Our target is the response regulator Rcp1 from Gammaproteobacteria, or possibly one domain of it. The site we care about combines helices, loops and a little strand, and we approach it with a nanobody.

Here is the target: MSKKLSVLIVEDDDVSAESITRSLRKVAPDIEIIHAEEGKTAIEILEKTHPDKVIKSPFLVLLDLNMPVMNGFEFLEYIRDSKNLQDTVIFILTTSNDDTDRSRAYANNVAGYMVKSEVGPQFAKLTTLLSAYRSAVELNS

And here is the starting nanobody: QLQLVESGGGLVQAGGSMRLSCAASRNTAFSSMGWHRQAPGKQRELVAKIGYITIYYADSVKGRFTISRDNTKNTVYLQMNSLKVEDTAVYYCAAIDGRTYDEYWGQGTQVTVSS

Predicted complex (target, then binder):
């Protein structure tokens, strides 16, 4: 029995977002995936002010740090300062392999930090992680 | 028995202004509050929504309408300026509970804009 889980992908690169989506759906065909092209759009979805995109609980966020307009750290810091959203489960999936970026992300209580070049072909390590996570973990709603 | 109660509607001349209010009967932490409208013979449409820091406006009202909220009073406001005859509709308040995602609706208030 698969537990319900929605994934919000916060990623400005449409090709990356589609690739992640296809890979996740191969292992979890019933998973709901919502894509936000920038941090502001992600906040609109999470606050329920977005006109078209709705995310259902329980959910987690896959966050790219390198985005224009509102970068991933600005988004992350906003979420952690928010009374209603501060407990959101966030995994980083980014091109950055910078020790400073990783330390800053963990200081903001991310659940994990993944470098896109290190997750294997077709995001195999990511899909393995999220499948096990959905199966084994009770998410806060 | 949470209720949303709209007030402030009525008749106004084109080019005029009107302010709508919507108060929740209980102190609930809403993730968003907002306004929809339904003109005669048309589908209900989203007009504006306000979260904690995010705001959405339909293109048809941008620059003319301003949404705001007072969380201490569980109240959302819609300031409508430069009103047009096309703004004539029943305006419905809506709110979404931040924890349960339950959606609540008011009974609606009529706004009529005369030429």
């Amino acid at each position: 029995m698969s537990k319900k889980l929605s994934v919000l992908i916060v990623e400005d690169d449409d090709v990356s977002a589609e690739s992640i989506t296809r890979s996740l759906r191969k292992v979890a065909p019933d998973i709901e995936i919502i894509h936000a092209e920038e941090g502001k759009t992600a906040i609109e979805i999470l606050e329920k002010t977005h006109p078209d995109k709705v995310i259902k609980s329980p959910f987690l966020v896959l966050l790219d740090l390198n985005m224009p307009v509102m970068n991933g750290f600005e988004f992350l810091e906003y979420i952690r300062d928010s009374k209603n959203l501060q407990d959101t489960v966030i995994f980083i999936l980014t091109t950055s392999n910078d020790d400073t970026d990783r330390s800053r992300a963990y200081a903001n209580n991310v659940a994990g930090y993944m470098v896109k070049s290190e997750v294997g072909p077709q995001f195999a390590k990511l899909t393995t992680l999220l499948s096990a996570y959905r199966s084994a973990v009770e998410l806060n709603s | 028995q949470l209720q949303l109660v709209e007030s402030g509607g009525g008749l106004v001349q084109a080019g005029g202004s009107m302010r709508l209010s919507c108060a929740a009967s209980r102190n609930t932490a809403f993730s968003s509050m907002g306004w929809h409208r339904q003109a005669p013979g048309k589908q209900r449409e989203l007009v504006a929504k306000i979260g904690y820091i995010t705001i959405y406006y339909a293109d048809s009202v941008k620059g003319r309408f301003t949404i705001s909220r007072d969380n201490t009073k569980n109240t959302v406001y819609l300031q409508m300026n430069s009103l047009k005859v096309e703004d004539t509709a029943v305006y419905y308040c809506a709110a979404i509970d931040g924890r349960t995602y339950d959606e609540y609706w008011g009974q609606g208030t009529q706004v009529t804009v005369s030429s």

Numbering runs sequentially along each chain, with no antibody scheme. The target's helices supply I43, E44, L46, E47 and Y78, a strand supplies F59, and loops add K48, T49, P51, I55, K56, S57, K83 and N84. At the outset, the nanobody's CDR2 lies against the helical part, around target E47, while CDR1 and CDR3 meet at target K48.

Every structure and every effect on binding here is computed rather than measured. We compare each mutant with the incumbent, the best design so far, and all mutations are in the binder.

## Mutant 1: Y101W

We begin in CDR3 with Y101W, which is predicted to strengthen binding greatly. The tyrosine rests only against target K48. Tryptophan keeps that contact and also reaches target I55, K56, S57 and F59. Its larger ring system probably covers more nonpolar surface, including the hydrocarbon stems of the lysines. Binder Y52 loses its packing against target N84, but this mutant still becomes the incumbent.

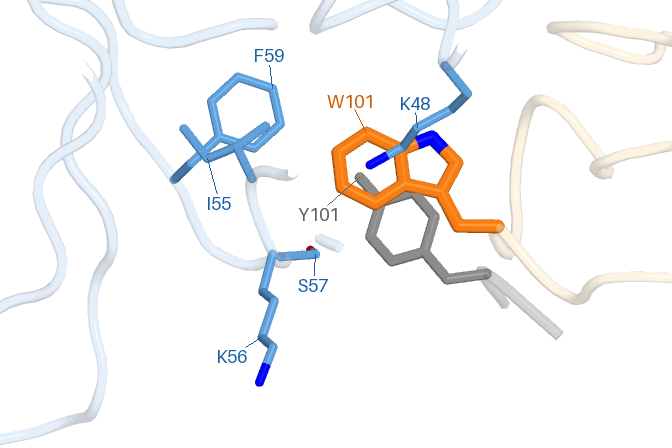
Y101W, with the old side chain in gray, the new one in orange, and target K48, I55, K56, S57 and F59 in blue. Dashes in these pictures mark polar contacts in a single prediction; only those that persist from model to model count as bonds in the text.

## Mutant 2: W101I

At the same position, W101I is expected to reduce affinity sharply. Of the patch that tryptophan covers, isoleucine touches only target K56. Binder S31 and S32 also lose contacts with target E47, although Y52 regains target N84. Being hydrophobic seems insufficient here, since a short, branched side chain cannot span this surface. We keep W101.

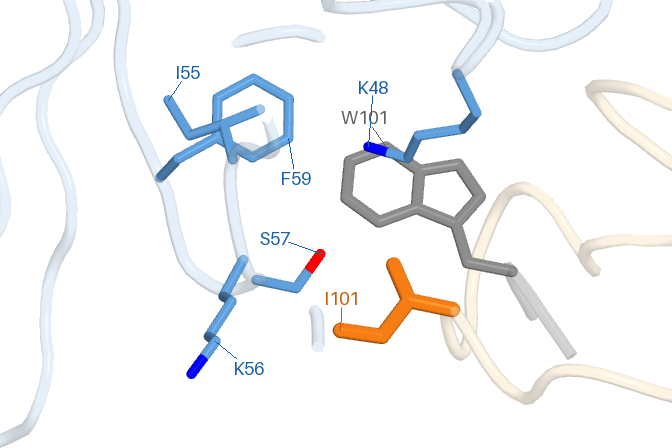
W101I beside target K48, I55, K56, S57 and F59.

## Mutant 3: I53K

Moving to CDR2, I53K is predicted to weaken binding severely. The isoleucine nestles against target I43 and Y78, while its backbone hydrogen-bonds to target E47. With lysine, the nanobody cannot be placed reliably, so we have no new contacts to read. A plausible cause is the cost of putting a charge against a nonpolar patch.

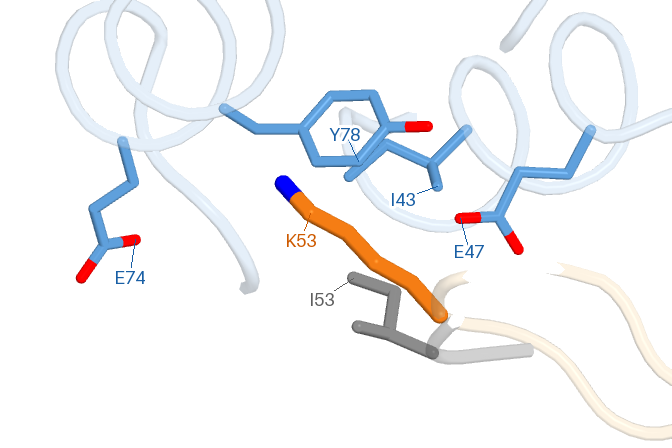
I53K laid onto the incumbent's pose, with target I43, E47, E74 and Y78.

## Mutant 4: I53F

What about an aromatic ring? I53F is expected to reduce affinity substantially. Phenylalanine preserves the backbone hydrogen bond to target E47 and still meets Y78, but it loses target I43, and binder S31 no longer rests against E47. This suggests that the shape of isoleucine matters along with its hydrophobicity.

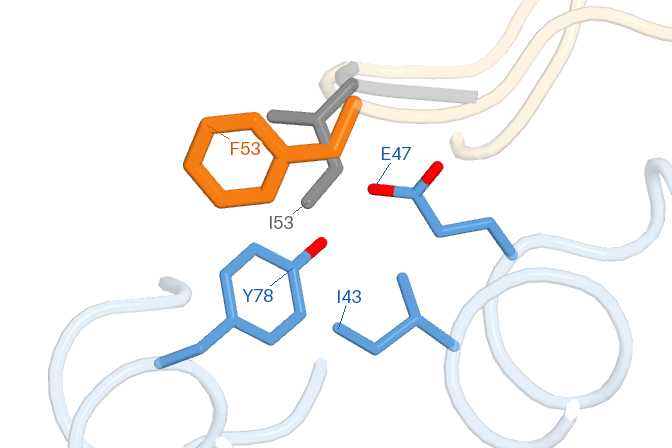
I53F with target I43, E47 and Y78.

## Mutant 5: I53P

Next comes I53P, predicted to weaken binding by a wide margin. No dependable arrangement of the complex emerges, so we can only reason from chemistry. Proline has no backbone amide hydrogen, which would likely cost the bond to target E47, and its ring may also bend the loop away from target I43 and Y78.

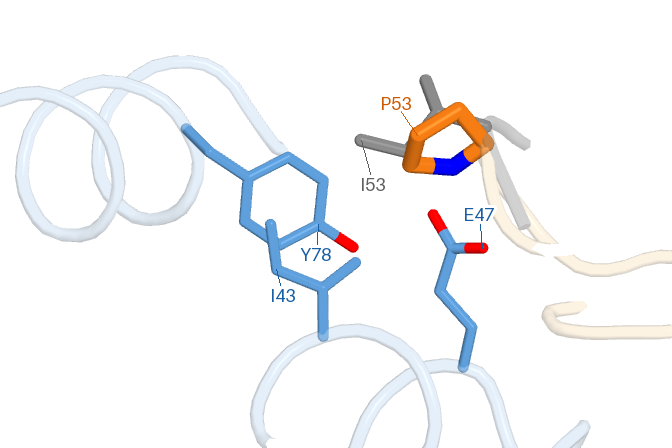
I53P superimposed on the incumbent's pose, near target I43, E47 and Y78.

## Mutant 6: I53E

An acidic side chain, I53E, is expected to reduce affinity greatly, and again the binding geometry is uncertain. Glutamate would replace the nonpolar contact with target I43 and Y78 by a negative charge close to target E47. Since both charges fare badly, losing the isoleucine's fit is the simplest shared explanation. I53 stays.

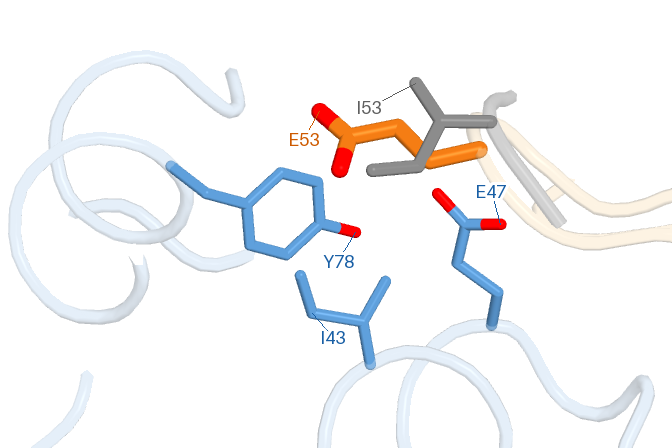
I53E laid onto the incumbent's pose, alongside target I43, E47 and Y78.

## Mutant 7: T54A

One residue along, T54A is predicted to weaken binding drastically. Threonine leans on target I43 and E44, hydrogen-bonds to target E47 and T49 through its side chain, and holds E47 through its backbone too. The alanine mutant has no trustworthy placement. Presumably, removing the hydroxyl and a methyl group undoes both polar bonding and close packing.

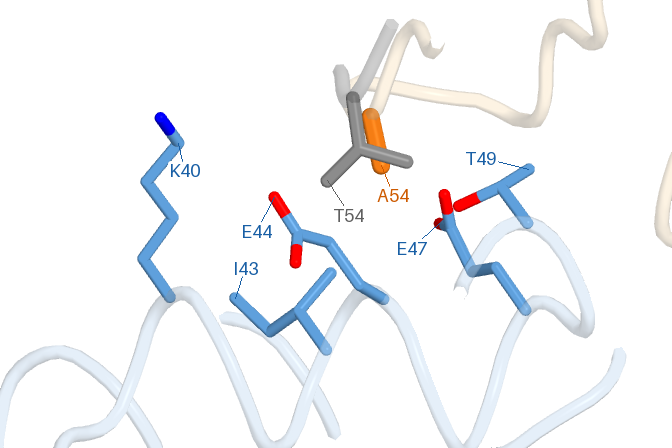
T54A among target K40, I43, E44, E47 and T49.

## Mutant 8: G98Y

Back in CDR3, G98Y is expected to reduce affinity steeply. The glycine only grazes target N84, and the tyrosine mutant cannot be positioned with confidence, so contacts do not explain the result. There may be no room for a ring, or the loop may need a backbone shape that glycine adopts easily.

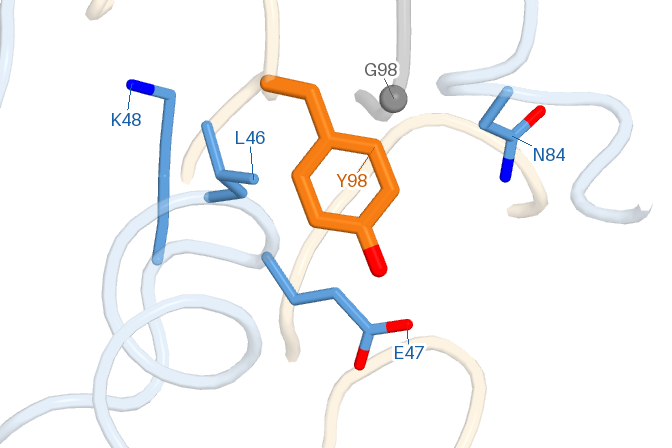
G98Y with target L46, E47, K48 and N84.

## Mutant 9: R99G

Next door, R99G is predicted to weaken binding greatly. Arginine makes only glancing contact with target N84 and S141, yet with glycine the complex is poorly defined. Here too the contacts tell us little. Perhaps the extra flexibility unsettles the loop that carries W101. The incumbent still differs from the start by Y101W alone.

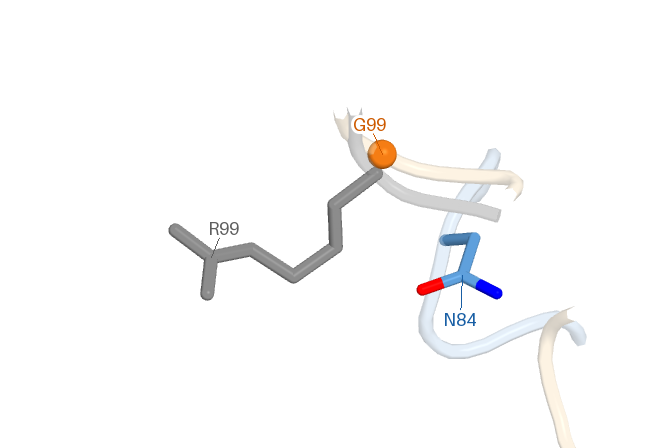
R99G overlaid on the incumbent's pose, with target N84.

## Mutant 10: Y52H

In CDR2, Y52H is expected to enhance affinity. Histidine retains the backbone hydrogen bond to target E47 but gives up the tyrosine's packing against it. Meanwhile, binder S31 trades its own packing on E47 for a hydrogen bond to that residue's backbone. The smaller ring may let CDR1 settle into a better polar contact. We carry Y52H forward with Y101W.

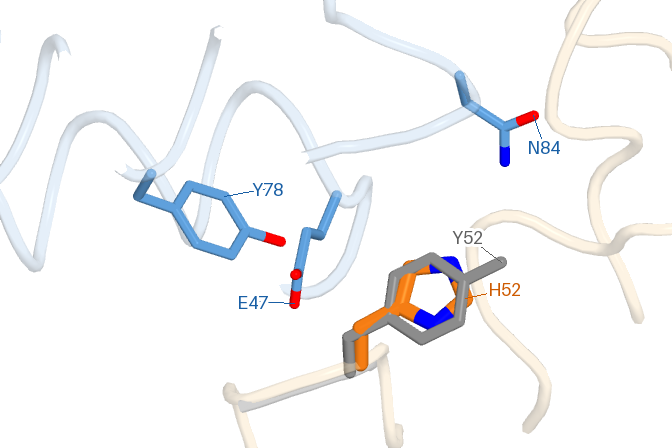
Y52H near target E47, Y78 and N84.

## Mutant 11: W101Y

On this background, the reversion W101Y is predicted to weaken binding markedly. Tyrosine now reaches target K48, S57 and F59, but it misses I55 and K56, which tryptophan also covers. The smaller aromatic apparently does only part of the job, and W101 remains.

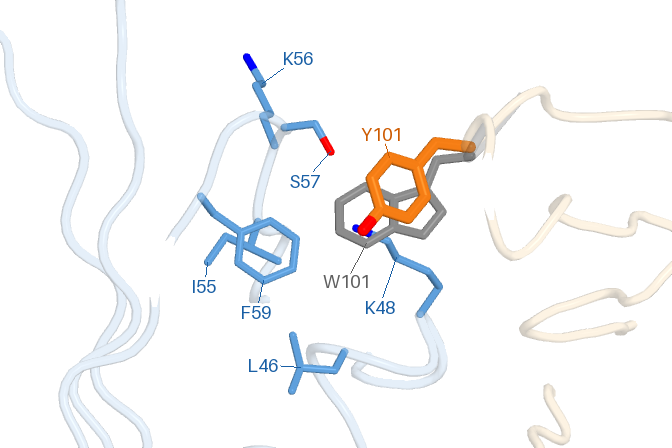
W101Y beside target L46, K48, I55, K56, S57 and F59.

## Mutant 12: A29D

Turning to CDR1, A29D is predicted to strengthen binding. Alanine scarcely reaches target N84, whereas aspartate forms a hydrogen bond with it. A carboxylate is a natural acceptor for an asparagine's amide hydrogens, so this bond is the likely source of the gain. The incumbent now carries A29D, Y52H and Y101W.

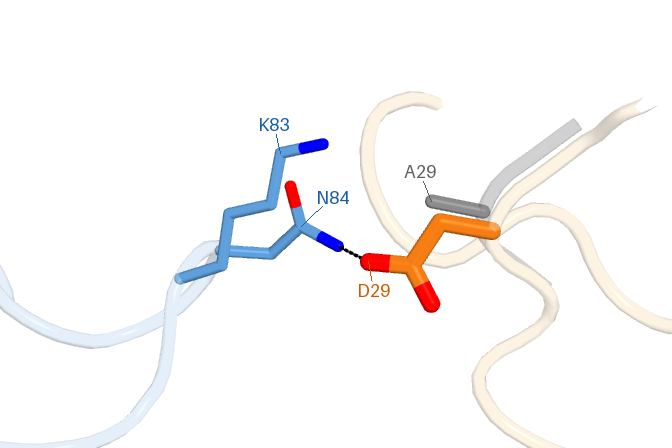
A29D with target K83 and N84.

## Mutant 13: W101Y with D29 present

We meet W101Y again, and it is expected to reduce affinity sharply. This time tyrosine touches only target K48, losing I55, K56, S57 and F59. The new bond in CDR1 does not seem to compensate for leaving that patch uncovered.

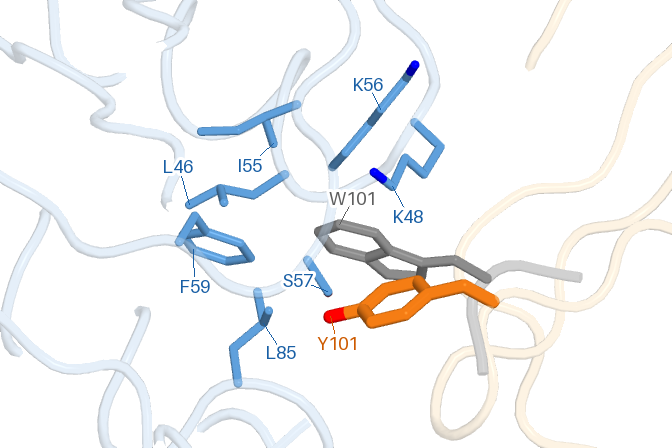
W101Y among target L46, K48, I55, K56, S57, F59 and L85.

## Mutant 14: D29W

In CDR1, D29W is predicted to weaken binding. Tryptophan lies against target N84 in place of the aspartate's hydrogen bond, and the backbone of binder G98 picks up a bond to N84. Even with that compensation, the small polar side chain appears the better partner for this loop. We keep D29.

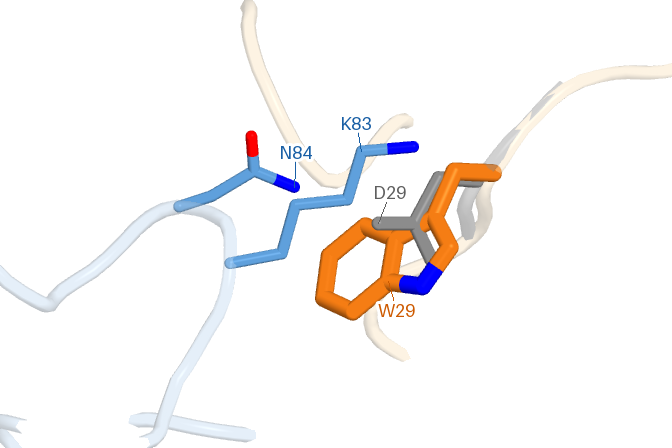
D29W next to target K83 and N84.

## Mutant 15: Y56R

In CDR2, Y56R is expected to reduce affinity greatly. Both side chains contact target P51, so the visible losses lie elsewhere. Binder S32 loses its packing on target K48 and its hydrogen bond to that backbone, and the binder's framework residue L46 parts from P51. The tyrosine ring, a good match for proline, may help seat the whole nanobody in a way that flexible arginine cannot.

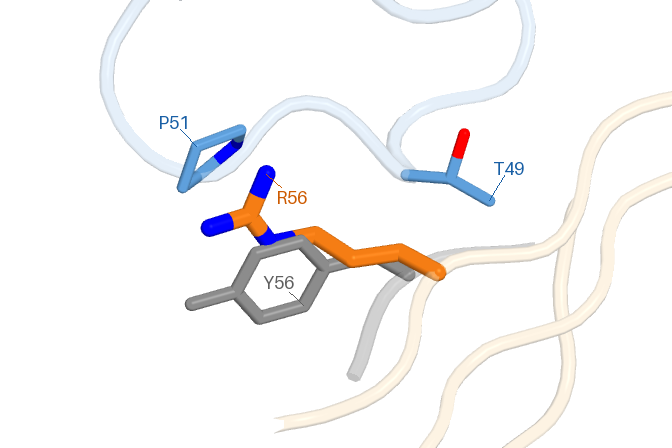
Y56R with target T49 and P51.

## Mutant 16: T54R

Nearby, T54R is predicted to weaken binding severely. You might expect arginine to suit the acidic target residues E44 and E47, but no reliable bound structure emerges. It is probably too long to reproduce threonine's snug fit against target I43 and E44 and its bonds to E47 and T49. Together with the alanine result, this points to a need for a compact side chain with a hydroxyl.

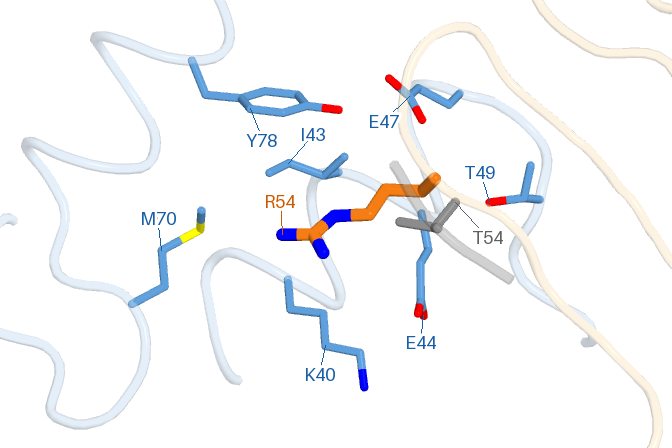
T54R amid target K40, I43, E44, E47, T49, M70 and Y78.

## Mutant 17: W101I with D29 and H52 present

On the current incumbent, W101I is expected to reduce affinity, though less dramatically than before. Isoleucine makes no consistent contact with the target, giving up everything tryptophan covers, and binder S32 loses its hydrogen bond to the backbone of target E47. Insufficient reach again seems the cause, but the contacts do not explain the smaller penalty. The incumbent stands.

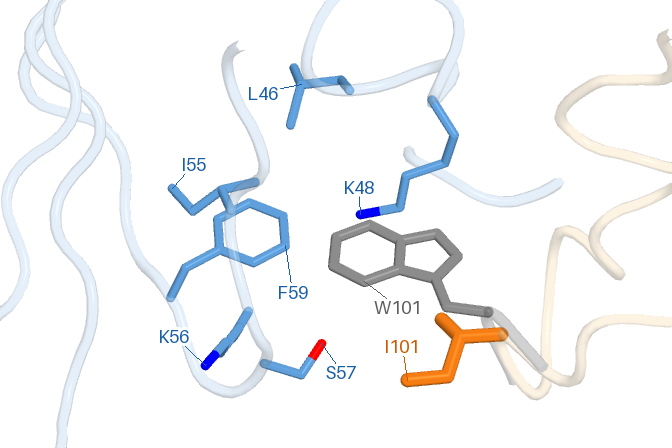
W101I alongside target L46, K48, I55, K56, S57 and F59.

## What this target wants

The best design overall combines A29D, Y52H and Y101W. It is predicted to bind far more strongly than the starting nanobody, and its interface is modelled with confidence.

Here is its sequence: QLQLVESGGGLVQAGGSMRLSCAASRNTDFSSMGWHRQAPGKQRELVAKIGHITIYYADSVKGRFTISRDNTKNTVYLQMNSLKVEDTAVYYCAAIDGRTWDEYWGQGTQVTVSS

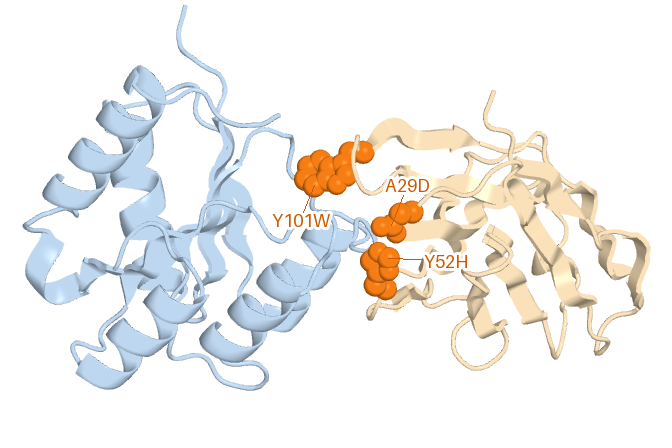
The whole final complex, with the target in pale blue, the binder in pale orange, and the changed side chains D29, H52 and W101 as orange spheres.

So what should you take away? The predictions favor an interface carried by CDR2 and by position 101 in CDR3. At binder position 101, they favor a broad aromatic: tryptophan spans target K48, I55, K56, S57 and F59, where tyrosine and isoleucine fall short. In CDR2, the backbone of residues 52 to 54 grips target E47. Position 53 does best with a branched aliphatic side chain against target I43 and Y78, position 54 with threonine bonding to target E47 and T49, and position 56 with tyrosine against target P51.

Around that core, the predicted gains come from modest polar side chains: histidine at binder position 52, and aspartate at 29 to pair with target N84. The favored design also keeps binder S31 and S32 hydrogen-bonded to the target backbone around E47 and K48.

As for what to avoid, the predictions argue against charge, proline or phenylalanine at binder position 53, alanine or arginine at 54, arginine at 56 and tryptophan at 29. They also favor keeping G98 and R99, a reminder that a residue can hardly touch the target and still be costly to replace.